Immunity Protein 50 and an Antibody Fv: Fifteen Questions About Side Chains

The target is immunity protein 50 from Gammaproteobacteria, with this sequence: MWFSNAIRNEQIKYMFNNEFDIRNIEFTGYEFHHHSLVTFSFICKNIPSVYPKKWENKGFNSISLILSMASIHSFESRGRKVGFICSPKIDSTHNASSIEIIHSDFHLSCNADFLTIEGITPGIDIRWD

The binder is an antibody Fv, and its starting heavy (H:) and light (L:) chains, each numbered sequentially, are: VH: QVQLLESGAELARPGASVKLSCKASGYAFIYFLMQWVRQRPGQGLEWIGAILPIYNEIRYSQKFKGKATLTADTSSSTASMQLSSLASEDSAVYYCARVALGTEYWGQGTSVTVSS VL: DIQMTQSPSSLSASLGGKVTITCKANQDIKKLLAWYQHKPGKGPRLLIYYSSKLGSGISSRFSGSGSGRDYSFSISNLEPEDAATYYCLQRGSSSRTFGGGTKLEIK

Backbone model:
Amino acid sequence: MWFSNAIRNEQIKYMFNNEFDIRNIEFTGYEFHHHSLVTFSFICKNIPSVYPKKWENKGFNSISLILSMASIHSFESRGRKVGFICSPKIDSTHNASSIEIIHSDFHLSCNADFLTIEGITPGIDIRWD
Amino acid sequence: QVQLLESGAELARPGASVKLSCKASGYAFIYFLMQWVRQRPGQGLEWIGAILPIYNEIRYSQKFKGKATLTADTSSSTASMQLSSLASEDSAVYYCARVALGTEYWGQGTSVTVSS
Amino acid sequence: DIQMTQSPSSLSASLGGKVTITCKANQDIKKLLAWYQHKPGKGPRLLIYYSSKLGSGISSRFSGSGSGRDYSFSISNLEPEDAATYYCLQRGSSSRTFGGGTKLEIK
């Protein structure tokens, strides 16, 4: 599982019943922080069957997923725009992590020591109404 | 301007502990891996371990597990390494280094001498 | 921990010449290898990262190559200040490992 060795994976383990599918999610962009940490932002429209009970108090139709990689060893990015559906390829061990995002002529590759799940939060995406 | 100020030279007896410090300035301390490296007299470089302060994630060389303990104090931007159960083979120059993509900054080194 | 075998252990070369140093890992490290220069009384200096990329402010006289387990480092047009000990460092694991070093003397 892509999240098994990620930092802060407890939310997926205990609130999502150890399942969170990242196939066919929207990549909305990335941001460098101080040339040492990069965040990757995604919007998931495939609502998992198990999710935190407190989300039921608010209507939601999408899930924001924010990942980060820290202690970056390599970063390459080619392509024009983000905001596309993709299935990011994530490999993570206790010792090393990688992400690859490919869509048409867009190609991003990052290798780092650490992968972190920064947040998984409910939202309402009106673009799909 | 990134600066790493290492603590002063240490003299210690066998069996004692010492704590080396590396005070960082000129960059956002929590976002960068801080690594520790030593060189014993007449020998090559040895990688000891590293700490990523934002998550308090720590990695050690297998040789230095139980010997070295890495910490980071985000309020003072200071990384520290405690060396325990000192022996003569721990006499060395110890370096801290801030790791970043394609750019590294190294401290000047701290001499530790363990004498019986 | 990943083991690194660096060769040769020492090397002597003439000004203006070229030298090549190799490192071999005991497993695939996916180009996550760096090369350092170390002179007595100074901290190590990053020269090459990710197998072949120049560190910031590093002369193109330094070069690196390799993938998988086998990596090479070269210095062309040798200058007197190139006399130093050179080390590879594997970064394929967060528990990193230096090679044994290569002492370079300039005649």

Every structure here is a computed model, and every verdict on binding is a prediction drawn from how that modelled interface is rated, not a measurement.

What happens with histidine in place of H:Tyr31, in the first heavy-chain loop (CDR-H1), together with aspartate in place of H:Glu57, in the second (CDR-H2)? Computed binding goes down by a large margin, and the starting design stays the best so far. Before the edits, H:Tyr31 rests against the target's His34 and its backbone hydrogen-bonds to Ser36, while H:Glu57 touches Ile7 and Phe114. Afterwards the model settles on no reliable position for either new residue. Both replacements are smaller than what they replace, so lost contact surface is a plausible cause, but the two edits can't be separated.

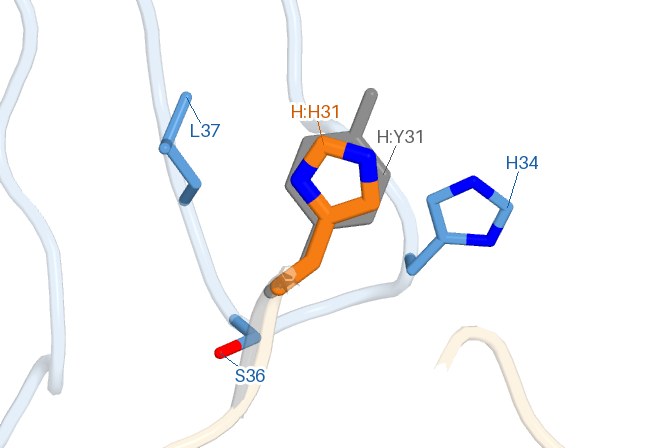
Histidine in place of H:Tyr31, laid onto the earlier design's pose, near target residues His34, Ser36 and Leu37, with the old side chain gray, the new one orange and the target blue. In every panel, a dashed line is a polar contact in that particular model; a bond that most other predictions lack is treated as absent in the text.

Now take the third light-chain loop (CDR-L3). What does alanine in place of L:Ser94 do? This edit is expected to enhance affinity, and it is carried forward. L:Ser94 shares a backbone-to-backbone hydrogen bond with the target's Asn95 and also packs against it. In the new model the packing remains but that hydrogen bond is no longer seen, while H:Arg59 gains a hydrogen bond to Asn95. Perhaps a nonpolar side chain simply suits this contact better than a hydroxyl does.

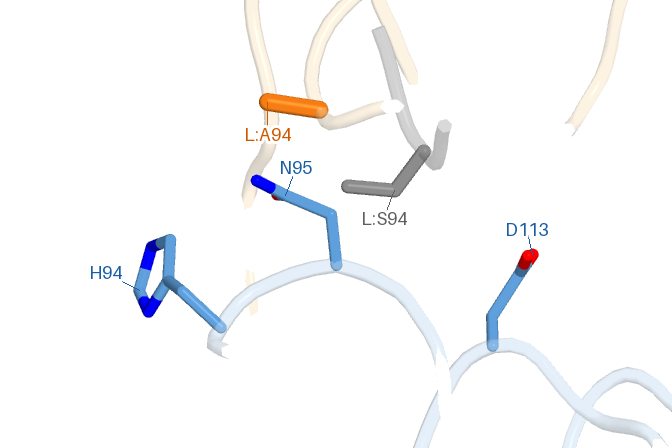
Alanine in place of L:Ser94, near target residues His94, Asn95 and Asp113.

If H:Arg59 now helps to hold Asn95, would a shorter list of partners do? Try lysine in place of H:Arg59 in CDR-H2, along with leucine in place of L:Arg91 in CDR-L3. Computed binding goes down, and the best design so far is unchanged. The lysine keeps a hydrogen bond to the backbone of the target's His94 and still touches Phe114, but it loses the hydrogen bond to Asn95 and the packing on His94. L:Leu91 still packs on His73, as the arginine did. Arginine can form more hydrogen bonds than lysine, which may explain part of the drop, though the leucine could contribute too.

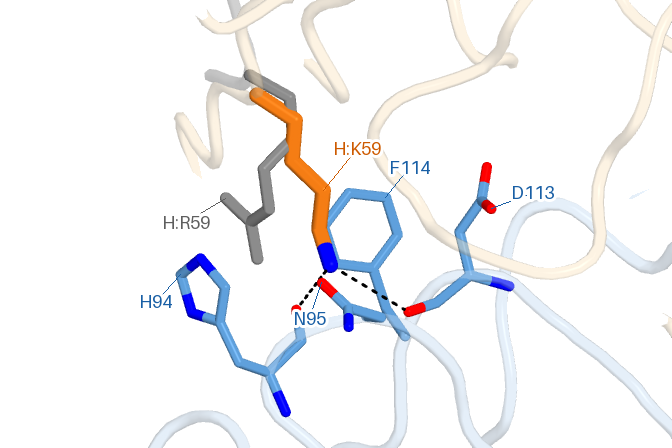
Lysine in place of H:Arg59, near target residues His94, Asn95, Asp113 and Phe114.

Can the third heavy-chain loop (CDR-H3) accept a polar residue? This trial puts glutamine in place of H:Leu101 and asparagine in place of L:Tyr49, a framework residue. Computed binding goes down sharply, and neither edit is kept. H:Leu101 packs on the target's Ile72 and His73; the glutamine hydrogen-bonds to the backbone of His73 but gives up Ile72. Position L:49 only grazes His73 in either form. Contacts also vanish elsewhere, including those of H:Leu33 with Ser71 and L:Tyr50 with Ser74. A polar side chain is probably a poor match for Ile72, though the paired edit leaves this unproven.

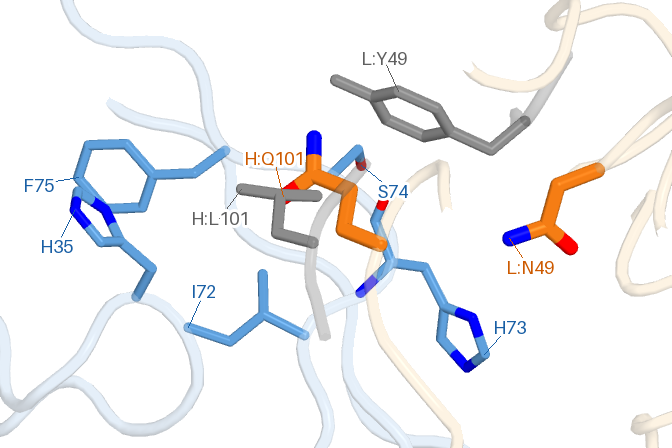
Glutamine in place of H:Leu101 and asparagine in place of L:Tyr49, near target residues His35, Ile72, His73, Ser74 and Phe75.

What about an aromatic ring facing an aromatic ring: tyrosine in place of H:Leu52, in CDR-H2, where the leucine packs on the target's Phe114? On its own, this edit is expected to reduce affinity greatly, so H:Leu52 stays. The model finds no dependable placement for the tyrosine. It is larger than leucine and carries a polar hydroxyl, and either feature may be unwelcome here.

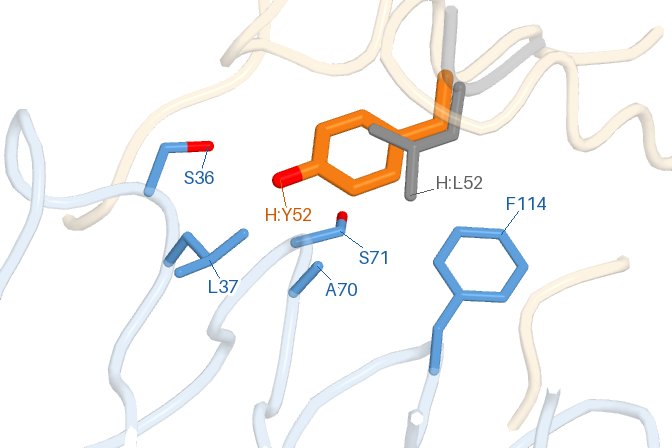
Tyrosine in place of H:Leu52, near target residues Ser36, Leu37, Ala70, Ser71 and Phe114.

Next, two aromatic residues are replaced at once: valine in place of H:Phe32 in CDR-H1, and arginine in place of L:Tyr50 in the second light-chain loop (CDR-L2). How does the pair fare? Computed binding goes down by a wide margin, and the best design so far stands. H:Phe32 had packed on the target's His34 and Ser36, and L:Tyr50 on Ser74; neither replacement is placed with confidence. Both edits remove an aromatic ring, which may matter, but the trial can't say at which position.

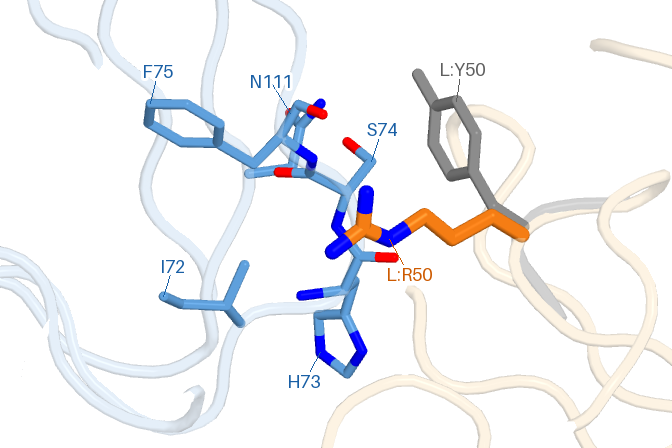
Arginine in place of L:Tyr50, laid onto the earlier design's pose, near target residues Ile72, His73, Ser74, Phe75 and Asn111.

Suppose CDR-H3 stays greasy but changes shape, with isoleucine in place of H:Leu101, while CDR-L3 trades charge for a ring, with tyrosine in place of L:Arg96. Is that a gain? Yes: computed binding goes up, and both edits are carried forward. The isoleucine packs on the target's His73 and Ser74, where the leucine had touched Ile72 and His73. L:Arg96 had formed a salt bridge with Asp113; L:Tyr96 instead hydrogen-bonds to both Asp113 and His73 and packs on Asp113. Tyrosine's mix of ring and hydroxyl may suit this spot, but the credit has to be shared.

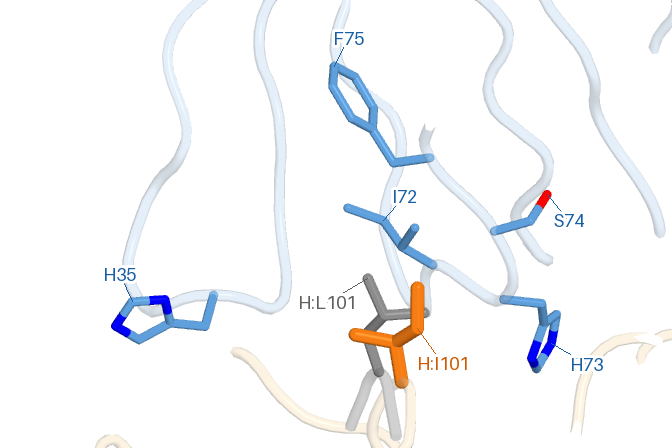
Isoleucine in place of H:Leu101, near target residues His35, Ile72, His73, Ser74 and Phe75.

Would the salt bridge be worth restoring? Here arginine takes the place of L:Tyr96, and tyrosine takes the place of H:Phe32. Computed binding goes down, again by a lot, and the best design so far keeps both of its residues. The arginine does regain its salt bridge with the target's Asp113, but the hydrogen bond to His73 is gone. Meanwhile H:Tyr32 keeps the packing on His34 and Ser36 and adds a hydrogen bond to the backbone of His34. These contacts don't explain so large a fall, nor show which edit causes it.

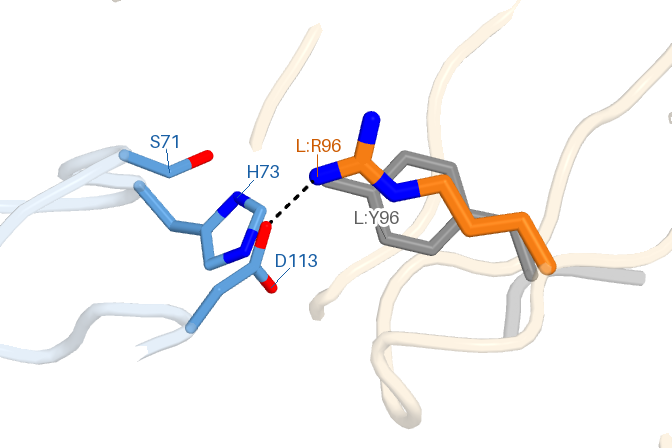
Arginine in place of L:Tyr96, near target residues Ser71, His73 and Asp113.

Return to position 94 of the light chain. If alanine is good there, what does leucine in place of L:Ala94 do? Computed binding goes up strongly, and this single edit becomes part of the best design so far. Alanine already packs on the target's Asn95 and Asp113 and shares a backbone-to-backbone hydrogen bond with Asn95. Leucine keeps all of that, reaches Phe114 as well, and its backbone makes a further hydrogen bond to Asn95. H:Arg59 also gains one to His94. The likely reason is size: a larger nonpolar side chain covers more of the target.

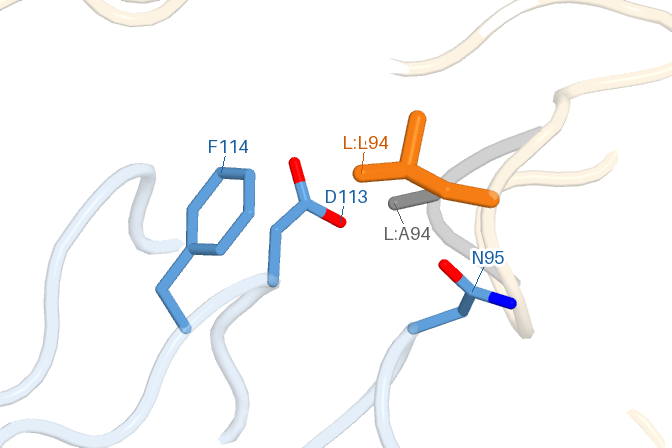
Leucine in place of L:Ala94, near target residues Asn95, Asp113 and Phe114.

Does the same logic of filling space work in the first light-chain loop (CDR-L1), with phenylalanine in place of L:Leu32? It doesn't: this edit is expected to reduce affinity heavily, and it is dropped. Locally it looks promising, since the leucine touches only the target's Asn111 while the phenylalanine touches His73, Ala96 and Asn111. Yet H:Arg59 loses its hydrogen bonds to His94 and its packing there. The bulkier ring may disturb the fit of the complex, so its extra contacts come at a price.

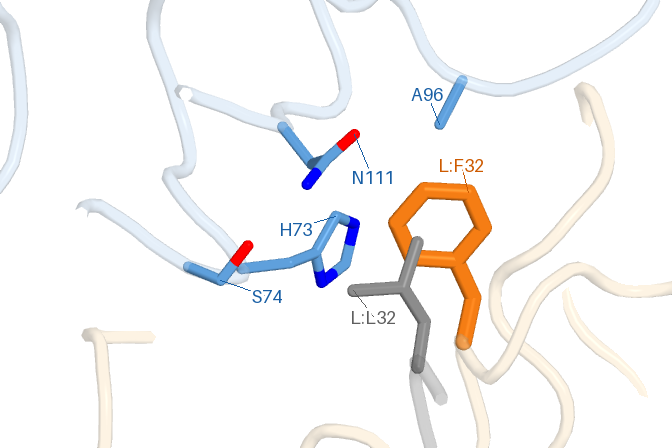
Phenylalanine in place of L:Leu32, near target residues His73, Ser74, Ala96 and Asn111.

H:Glu57 packs on the target's Ile7 and Phe114, both nonpolar. Should it be nonpolar too, with phenylalanine in its place? Computed binding goes down steeply, and the glutamate remains. The phenylalanine touches the same two residues, but its neighbor H:Tyr55 loses contact with Ile7 and Thr116. Crowding by the larger side chain is one reasonable reading; the loss of the negative charge may matter as well.

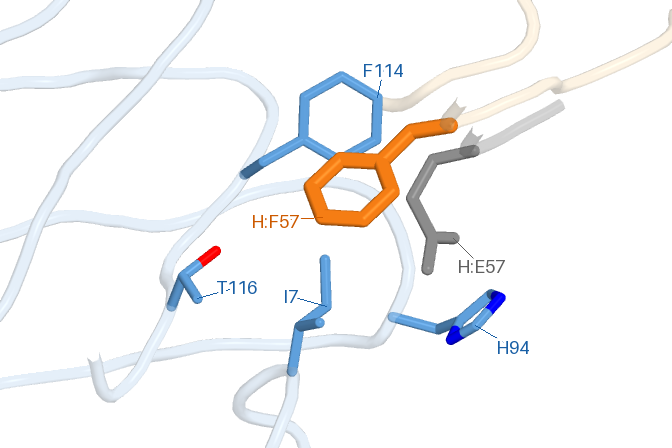
Phenylalanine in place of H:Glu57, near target residues Ile7, His94, Phe114 and Thr116.

In CDR-L2, L:Lys53 forms a salt bridge with the target's Glu76. What does arginine in place of L:Lys53 change? Very little: computed binding holds steady, and the lysine is retained. The arginine forms the same salt bridge and adds some packing on Glu76. Either positive charge seems able to answer this negative one.

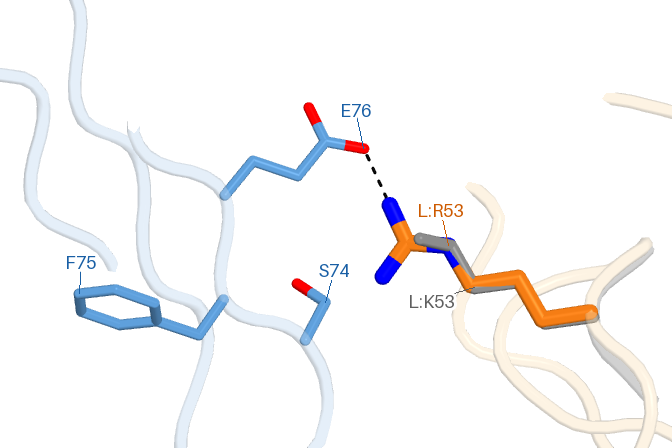
Arginine in place of L:Lys53, near target residues Ser74, Phe75 and Glu76.

How much does one hydroxyl matter? Consider phenylalanine in place of H:Tyr55 in CDR-H2, combined with alanine in place of L:Leu94. Computed binding goes down a great deal, and neither edit is adopted. The phenylalanine still packs on the target's Ile7, Arg8 and Thr116, and also meets Leu37, but the tyrosine's hydrogen bonds to Ser68 and Glu118 disappear. L:Ala94 loses Phe114 and one hydrogen bond to Asn95. The alanine alone would be expected to cost a lot, as the earlier change from alanine to leucine implies, so the share due to the missing hydroxyl stays unknown.

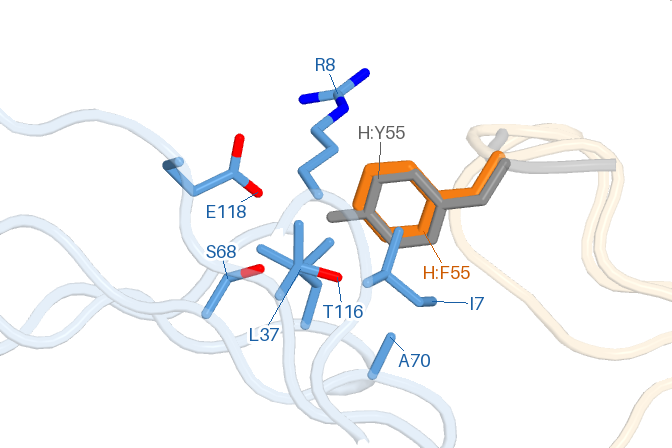
Phenylalanine in place of H:Tyr55, near target residues Ile7, Arg8, Leu37, Ser68, Ala70, Thr116 and Glu118.

If a large ring is tried at L:Leu32, why not also try almost nothing, with glycine in its place? Computed binding stays about where it was, and the leucine is kept. The glycine has no steady contact with the target, while L:Tyr50 picks up a hydrogen bond to Asn111, the residue the leucine had touched. That may offset the loss, and it suggests the leucine contributes little.

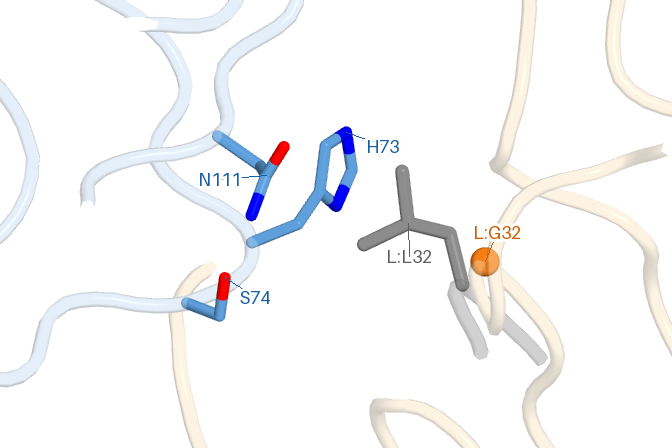
Glycine in place of L:Leu32, near target residues His73, Ser74 and Asn111.

Finally for position L:94, is leucine special, or will phenylalanine in place of L:Leu94 serve as well? The two are predicted to be roughly equal, so the best design so far doesn't change. Phenylalanine packs on the same Asn95, Asp113 and Phe114 of the target and keeps the backbone-to-backbone hydrogen bond. It lacks the additional backbone hydrogen bond to Asn95, and H:Arg59 loses its own bond to that residue. Similar nonpolar coverage may be what keeps the two level.

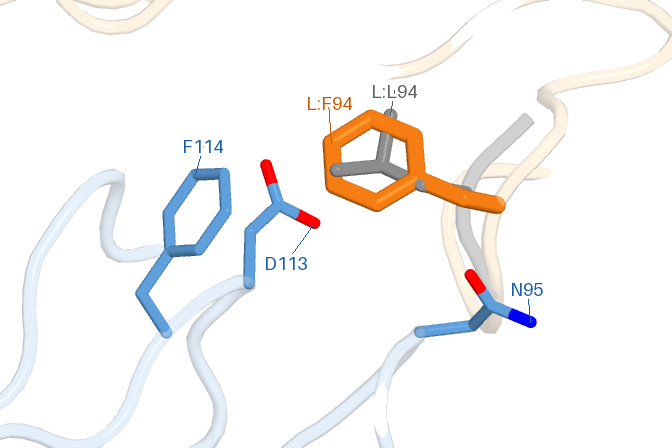
Phenylalanine in place of L:Leu94, near target residues Asn95, Asp113 and Phe114.

The overall best design is therefore the one with H:Ile101, L:Leu94 and L:Tyr96, and its computed binding is far above that of the start: VH: QVQLLESGAELARPGASVKLSCKASGYAFIYFLMQWVRQRPGQGLEWIGAILPIYNEIRYSQKFKGKATLTADTSSSTASMQLSSLASEDSAVYYCARVAIGTEYWGQGTSVTVSS VL: DIQMTQSPSSLSASLGGKVTITCKANQDIKKLLAWYQHKPGKGPRLLIYYSSKLGSGISSRFSGSGSGRDYSFSISNLEPEDAATYYCLQRGSLSYTFGGGTKLEIK

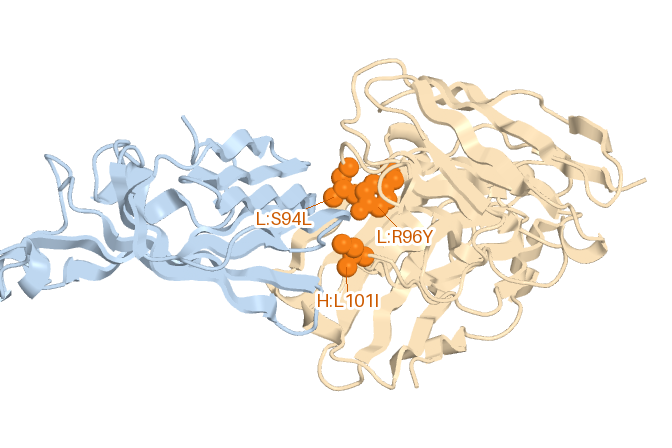
The whole final complex, with the target pale blue, the binder pale orange, and the side chains that differ from the start, at H:101, L:94 and L:96, as orange spheres.

What, then, does this target want from a binder? The clearest lesson sits at L:94, beside Asn95, Asp113 and Phe114: the predictions favor a sizeable nonpolar side chain, with leucine and phenylalanine level, alanine well behind and serine lower still. At H:52, facing Phe114, they favor leucine over tyrosine. At H:57 they favor glutamate over phenylalanine, and at L:53 a positive charge, lysine or arginine, to meet Glu76. At L:32 small or modest is fine, but a large ring is to be avoided.

Other lessons are more tentative, because the edits came in pairs. H:101 seems to want a nonpolar residue near Ile72, His73 and Ser74, and L:96 seems to prefer tyrosine to arginine beside His73 and Asp113. Arginine at H:59, reaching His94 and Asn95, looks better than lysine. The aromatic residues H:Tyr31, H:Phe32, H:Tyr55 and L:Tyr50 are best left alone, since every trial that changes one of them falls sharply, though always alongside another edit. Above all, a new contact is no guarantee: the predictions favor side chains that add contact without costing their neighbors theirs.